# An antibody Fv against the helical face of NusA

The target is NusA, a probable transcription termination protein from the archaeon Halococcus morrhuae. Its site comprises a helix near the N terminus, the end of a second helix and the adjoining loops, where leucines lie among charged side chains.

Target sequence: MRVTLSDTALRHIALFEDVTGASAVDCLVDDDRVCFLVATGEMSDAIGPDGTTVEQVEERLDKRVSLVENADTAELFVANALAPAVVHNVTISENASTVAYAEVDRADTGVAIGRDGETIETARRLAERQFDIDDIELA

Starting Fv: VH: EVQLVQSGAEVKKPGSSVKVSCKASGYTFSRYNIGWVRQAPGQGLEWMGYIIPSLGRTRYAQKFQGRVTITADESTTTAYMELSGLTSDDTAVYYCAREHAGSGFDYWGQGTTVTVSS VL: EIVLTQSPDFQSVTPKEKVTITCRASQRIGLYLHWYQQKPDQPPKLLIKYAEESISGVPSRFSGSGSGTDFTLTINGLEAEDAGTYYCQQSYESPYTFGPGTKVDIK

Co-folded model of the target and the binder:
């Protein structure tokens, strides 16, 4: 699914691609952080040895950076967006609204939510943009 | 071997239009923006605008808004800049240049001299 | 619109000496500043991108520094072929803008 990218997002993607050699297919830009949706199979290039490559992106943008790996299916996409939380299963319900139910390992519920809810909020924003998913619920 | 090859020099009368072409080769055309920059004799560089070919999205400097139209044809990997309502102040060398959005213009065309005289 | 200023407007420099050119932005632009060299009757040539990143094929005597609003291009050991005009350019936001240029001549 194609998404609309702002001029700022396009410039951040270009910087990310120039620094990392990986491709980004989406970019969420906030005041204090940026999230890149990384092309499938390119996460190791984006992260780099001991995280040094993504750290360079953070230094250059002067913002915290998070990375999500893209996927071809909604179920895998949602699981990737909640990484590093262990996701056992994802079920998509398409009734009055489209909701992804993610079965997260009990030990990882806090990881899936993230500090101040940032991980689950980022996952919801990307899932809505890429797959028209209205919400993600942790089971 | 990235190349940007521009159309030839033009002499124009005031009030007319000019359309300069920029043929790109040696790279994936859709991955880069094409910007247009002009330089009047003895003057500095003046950004006119750019196009994102894959989106057809354009941005123009306010000075040229309403007079400039930038287009791109992905099938021929060619960008175009058309400037209308020409005056003698538009006499300049017009360059096309590519950028990976915001990364700097790393390759430039050879330039197209446009002379506006009555 | 972001205004870039350059200093000095003109330098006449003895070969092998150091050249320093400054660029100031009217607002913070992070690292989105690039440097170009232009020789007479030629298109500009990109020397430095993102304030300090070198470009393949550009001699190592060229370096850039700075962030935010104050940026510097340094030529450490000027060569005769370095004569020309140097421009900074911001890509932080549209419209992109160029500095007015700094002309460097050989004494």
């Amino acid at each position: 699914m194609r998404v609309t990218l702002s001029d700022t997002a396009l410039r951040h993607i270009a910087l990310f691609e120039d620094v990392t050699g990986a491709s980004a297919v989406d970019c969420l830009v906030d005041d204090d952080r940026v999230c890149f949706l990384v092309a499938t199979g390119e996460m190791s290039d984006a992260i780099g040895p001991d995280g040094t490559t993504v750290e360079q992106v953070e230094e250059r943008l002067d913002k915290r950076v998070s990375l999500v790996e893209n996927a071809d299916t909604a179920e895998l996409f949602v699981a990737n967006a909640l990484a590093p939380a262990v996701v056992h299963n994802v079920t998509i319900s398409e009734n009055a609204s489209t909701v992804a139910y993610a079965e997260v390992d009990r030990a990882d519920t806090g990881v899936a939510i993230g500090r101040d809810g940032e991980t689950i909020e980022t996952a919801r924003r990307l899932a809505e943009r890429q797959f028209d998913i209205d919400d993600i619920e942790l089971a | 071997e990235v190349q940007l090859v521009q159309s030839g020099a033009e002499v124009k009368k005031p009030g007319s239009s000019v359309k300069v072409s920029c043929k790109a080769s040696g790279y994936t055309f859709s991955r880069y923006n094409i910007g247009w920059v002009r330089q009047a004799p003895g003057q500095g560089l003046e950004w006119m605008g750019y196009i994102i070919p894959s989106l057809g999205r354009t941005r123009y400097a306010q000075k040229f808004q309403g007079r400039v139209t930038i287009t791109a044809d992905e099938s021929t990997t060619t960008a175009y800049m058309e400037l209308s309502g020409l005056t003698s102040d538009d006499t300049a060398v017009y360059y096309c240049a590519r950028e990976h959005a915001g990364s700097g213009f790393d390759y430039w065309g050879q330039g197209t001299t446009v002379t506006v005289s009555s | 619109e972001i205004v870039l200023t350059q200093s000095p407007d003109f330098q006449s420099v003895t070969p092998k000496e150091k050249v320093t050119i400054t660029c100031r932005a009217s607002q913070r632009i992070g690292l989105y500043l690039h440097w170009y060299q232009q020789k007479p009757d030629q298109p500009p040539k990109l020397l430095i991108k993102y304030a300090e990143e070198s470009i393949s094929g550009v001699p190592s005597r060229f370096s850039g520094s700075g962030s935010g609003t104050d940026f510097t291009l340094t030529i450490n050991g000027l060569e005769a072929e370095d004569a020309g005009t140097y421009y900074c350019q911001q890509s932080y936001e549209s419209p992109y803008t160029f500095g007015p240029g700094t002309k460097v001549d050989i004494k």

Numbering is sequential along each chain; VH and VL mark the binder's heavy and light variable domains. All structures are computed, and each binding outcome is predicted from a modeled interface, not measured.

## CDR-H3 and the VL loops

The first design changes VH histidine 100 to tryptophan and VL glutamate 53 to glutamine. Its predicted affinity trails far behind that of the start, which remains the working design. In CDR-H3, His100 rests on target Ala14 and hydrogen-bonds to Glu17 and Asp18, while Glu53 in CDR-L2 pairs with target Arg60. The variant has no reliable pose, and either added bulk or lost charge could be responsible.

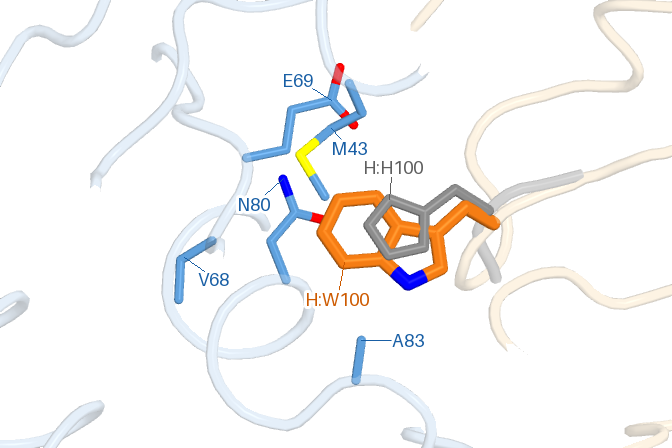
VH histidine 100 to tryptophan is overlaid on the new pose near target Met43, Val68 and Glu69, with the old side chain gray, the new orange and the target blue. These views use one predicted model apiece and draw its polar contacts as dashes; the text counts only contacts that most of the models share.

Next, VH histidine 100 to tyrosine accompanies VL tyrosine 50 to glutamate. The predicted effect on binding is a large reduction. VL Tyr50, in CDR-L2, lies against target Leu15 and hydrogen-bonds to Asp18. Glutamate might repel that aspartate, but the model offers no trustworthy placement to check this.

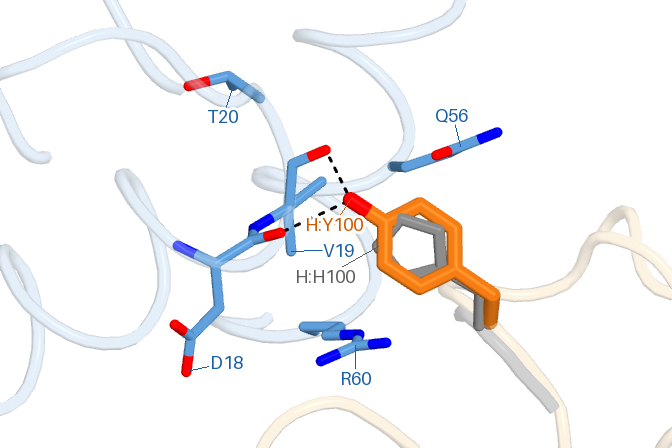
VH histidine 100 to tyrosine is overlaid on the new pose near target Asp18, Val19 and Arg60.

Another design pairs VH histidine 100 to tyrosine with VL serine 94 to threonine, in CDR-L3. The complex is predicted to be far tighter, and this becomes the working design. VH Tyr100 keeps the contacts with target Ala14 and Glu17 but drops the bond to Asp18. VL Thr94, like serine, only grazes target Arg11. Elsewhere, VH Tyr50 gains a hydrogen bond to target Asp7, VL Leu31 a backbone bond to Arg60, and VL Tyr32 packing against Leu15. The interface may settle better as a whole, though neither replacement can take sole credit.

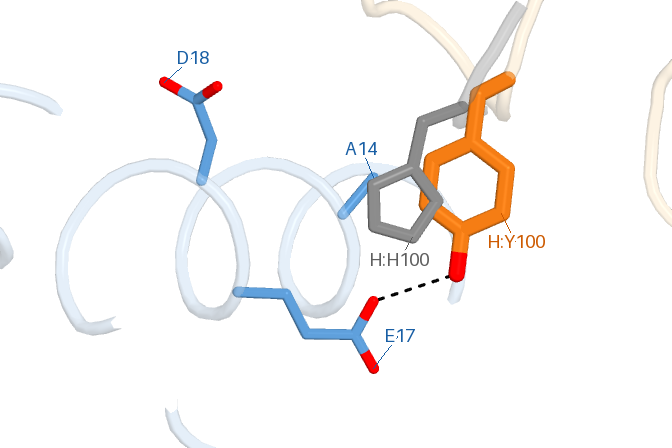
VH histidine 100 to tyrosine appears with target Ala14, Glu17 and Asp18.

## VL position 94 and the wider interface

VL lysine 49 to glutamine comes with VL threonine 94 to serine. Applied to the working design, the pair is predicted to be strongly detrimental. Lys49, a framework residue, forms a salt bridge with target Asp18 that neutral glutamine cannot reproduce. No dependable pose emerges to show what takes its place.

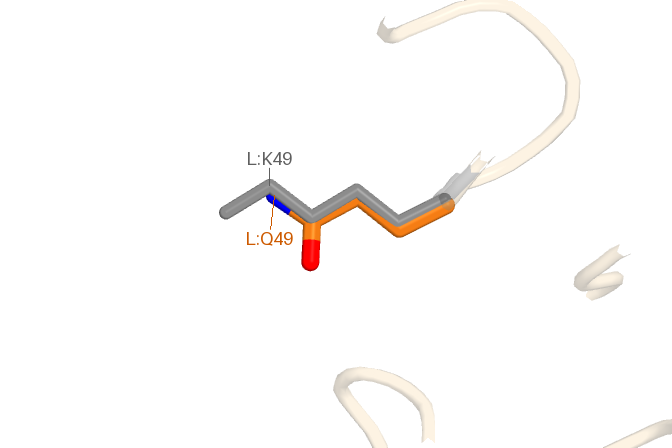
VL lysine 49 to glutamine is overlaid on the new pose, with no target residue near enough to draw.

The next design combines VH isoleucine 52 to methionine with VL threonine 94 to serine. Computationally, it binds much less favorably than the working design. Ile52, in CDR-H2, merely brushes target Asp7 and Leu10, and the variant's placement is uncertain, so the contacts do not explain the loss.

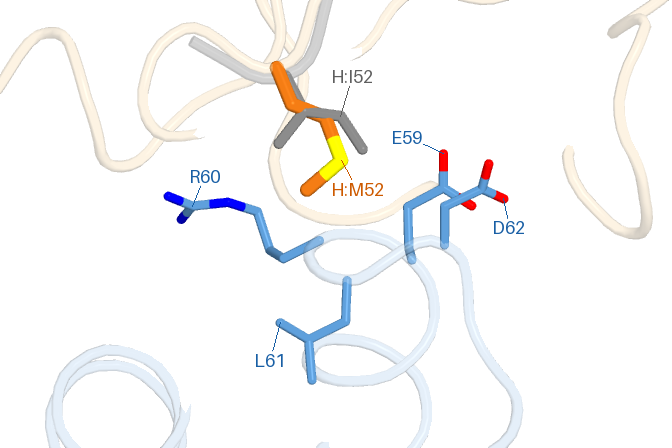
VH isoleucine 52 to methionine is overlaid on the new pose near target Glu59, Arg60, Leu61 and Asp62.

Now take VH arginine 57 to histidine, with VL threonine 94 to serine. Predicted affinity worsens sharply. Arg57, in CDR-H2, forms a salt bridge with target Asp7 and hydrogen-bonds to the Leu5 backbone. Histidine, shorter and mostly neutral, would probably struggle to do both, and the model finds no convincing arrangement.

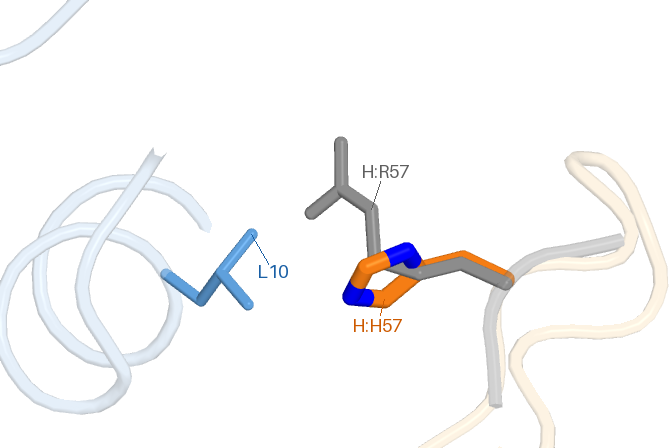
VH arginine 57 to histidine is overlaid on the new pose near target Leu10.

VL glycine 30 to serine is also tried with VL threonine 94 to serine. The expected affinity falls far below that of the working design. Gly30, in CDR-L1, scarcely reaches target Arg60. Glycine may permit a loop shape that serine resists, but the new contacts cannot be established.

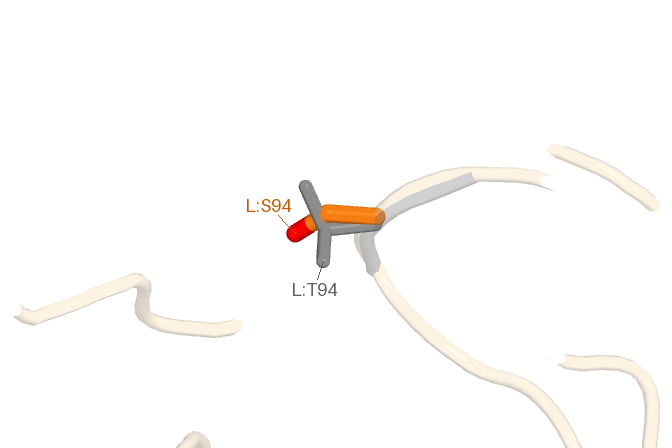
VL threonine 94 to serine is overlaid on the new pose, with no target residue within drawing range.

Within CDR-L3, VL serine 91 to alanine joins VL threonine 94 to serine. The modeled effect on binding is a large reduction. Ser91 hydrogen-bonds to target Arg11 through its backbone, which alanine could also do, yet no reliable pose results.

None of these five designs is kept. Their shared return to VL Ser94 suggests that threonine matters, perhaps because its branched side chain steadies the loop, although that replacement is never tested alone. The earlier VL Glu50 design also combines VH Tyr100 with VL Ser94, which further clouds glutamate's role.

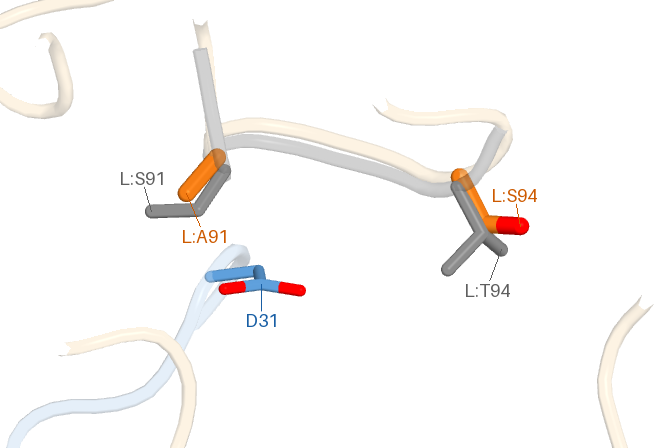
VL serine 91 to alanine and threonine 94 to serine are overlaid on the new pose near target Asp31.

## Around target Leu10, Arg11 and Arg60

VH alanine 101 to tyrosine is paired with VL glutamate 52 to tryptophan. The complex is predicted to be slightly tighter, and both replacements enter the working design. In CDR-H3, Tyr101 lies against target Leu10 and Arg11, as alanine does. In CDR-L2, Trp52 trades a salt bridge with target Arg60 for a glancing touch. Added aromatic surface may just outweigh the lost charge pair, but the contributions cannot be separated.

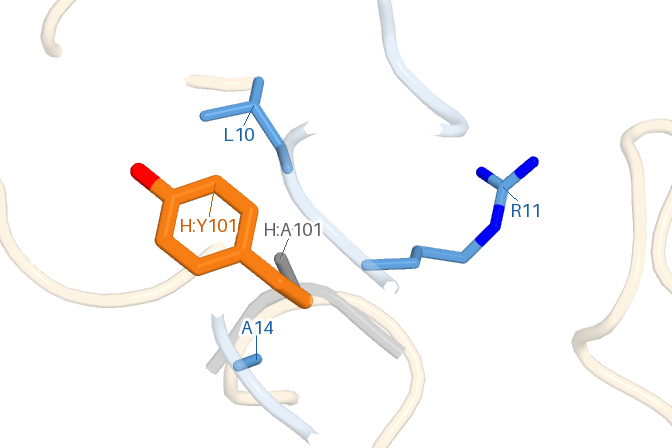
VH alanine 101 to tyrosine appears with target Leu10, Arg11 and Ala14.

Applied alone, VL tyrosine 96 to glutamate is predicted to be detrimental to binding, and it is not kept. Tyr96, in CDR-L3, packs against target Arg11. Glutamate hardly reaches that arginine, and the backbone bond from VL Tyr92 to it disappears too. A supporting ring seems more useful here than an opposite charge.

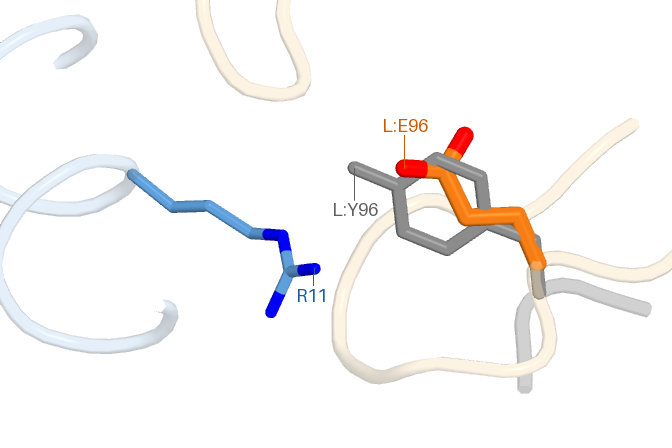
VL tyrosine 96 to glutamate appears beside target Arg11.

Computationally, the design carrying VL leucine 31 to serine binds more favorably than the working design and takes its place. Both versions of this CDR-L1 residue pack against target Arg60 and share a backbone-to-backbone hydrogen bond with it, so the contacts leave the gain unexplained. A small polar group may simply suit these charged surroundings better.

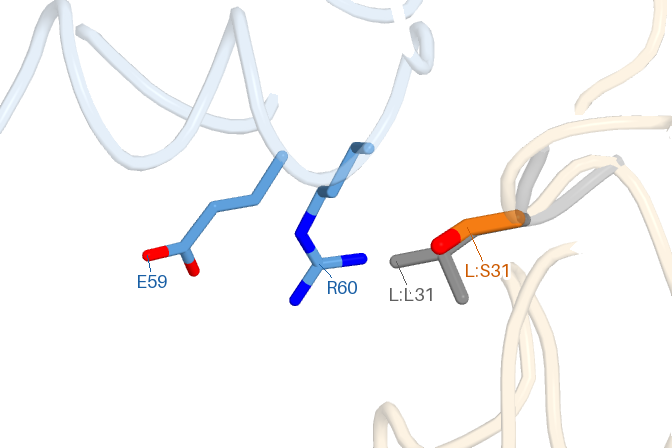
VL leucine 31 to serine appears with target Glu59 and Arg60.

Consider VH tyrosine 101 to threonine with VL glutamate 53 to histidine. Predicted affinity worsens greatly, and neither is kept. In the working design, VH Tyr101 covers target Leu10, while VL Glu53 packs and pairs with Arg60, despite lying near the like-charged Asp18. Losing the ring, the salt bridge or both could matter, but the variant cannot be placed with confidence.

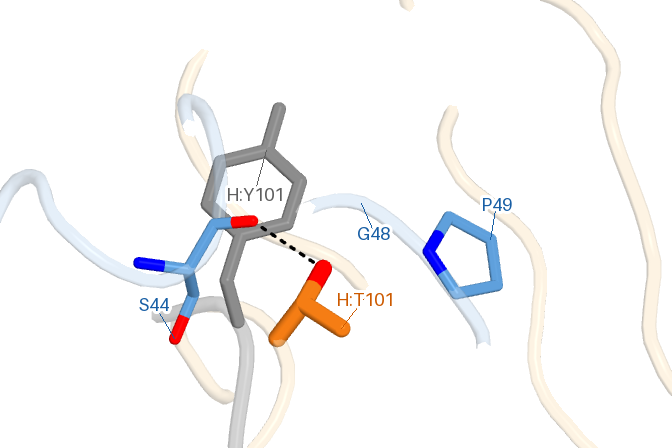
VH tyrosine 101 to threonine is overlaid on the new pose near target Ser44, Gly48 and Pro49.

## CDR-L1 and CDR-H2 along the first helix

With VL tyrosine 32 to serine, predicted affinity trails that of the working design, which stays unchanged. Tyr32, in CDR-L1, nestles among target Arg11, His12, Leu15 and Leu61, hydrogen-bonding to His12 and the Arg11 backbone. Serine only skims Leu15, probably leaving that space unfilled. VH Tyr50 also loses its bond to target Arg11, and new packing of VH Leu55 against target Met1 apparently does not compensate.

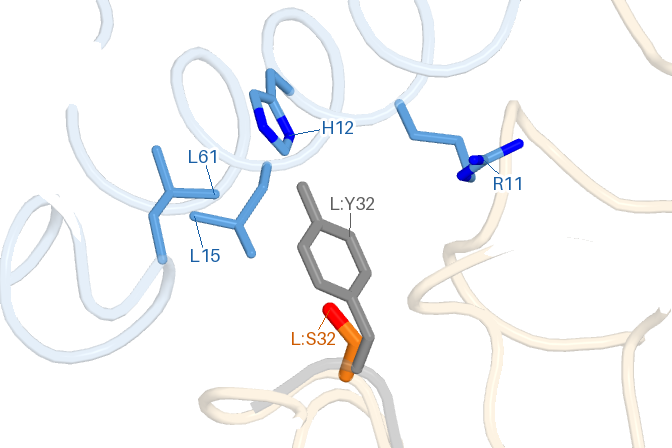
VL tyrosine 32 to serine appears with target Arg11, His12, Leu15 and Leu61.

For VH tyrosine 50 to aspartate, the predicted effect on binding is a large reduction. Tyr50, in CDR-H2, hydrogen-bonds to target Asp7 and Arg11, whereas aspartate holds no lasting contact, plausibly because it is short and shares Asp7's charge. Its neighbors shift as well: VH Arg57 loses its bond to target Leu5, and VH Arg59 approaches the like-charged Arg11. Tyrosine is retained.

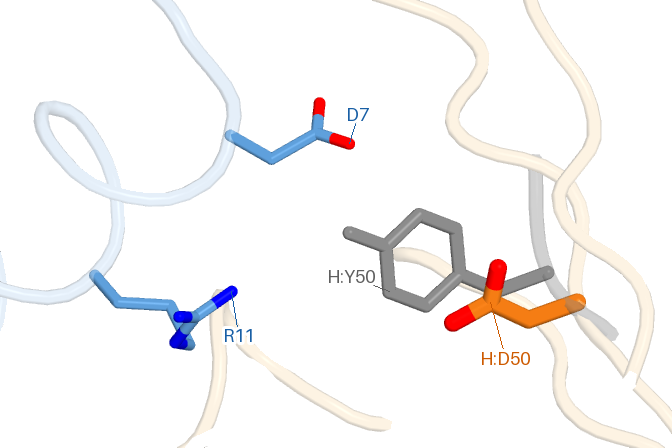
VH tyrosine 50 to aspartate appears with target Asp7 and Arg11.

## The whole interface

The best design in the series carries VH Tyr100 and Tyr101 with VL Ser31, Trp52 and Thr94. It is predicted to bind far better than the start, through a confidently modeled interface.

Final Fv: VH: EVQLVQSGAEVKKPGSSVKVSCKASGYTFSRYNIGWVRQAPGQGLEWMGYIIPSLGRTRYAQKFQGRVTITADESTTTAYMELSGLTSDDTAVYYCAREYYGSGFDYWGQGTTVTVSS VL: EIVLTQSPDFQSVTPKEKVTITCRASQRIGSYLHWYQQKPDQPPKLLIKYAWESISGVPSRFSGSGSGTDFTLTINGLEAEDAGTYYCQQSYETPYTFGPGTKVDIK

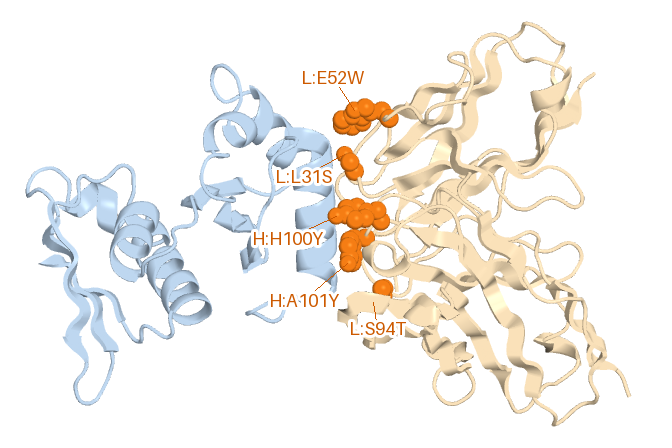
The final complex shows the target in pale blue, the binder in pale orange and the side chains that differ from the start as orange spheres.

The predictions favor tyrosines along the target's first helix. Single replacements support VH Tyr50 bridging target Asp7 and Arg11, VL Tyr96 against Arg11, and VL Tyr32 between the helices. They also favor serine over leucine at VL 31. Support for VH Tyr100 and VL Thr94 comes only from paired changes, as does the slighter case for VH Tyr101 and VL Trp52.

Around these, the modeled interface uses complementary charges: VH Arg57 and Arg59 for target Asp7, VL Lys49 for Asp18, VL Glu53 for Arg60, and VL Arg28 for Asp62. The backbones of VL Ser91 and Tyr92 help hold target Arg11. The predictions favor preserving this network and VL Thr94, and avoiding small or acidic substitutes for the contact tyrosines, even beside a target arginine.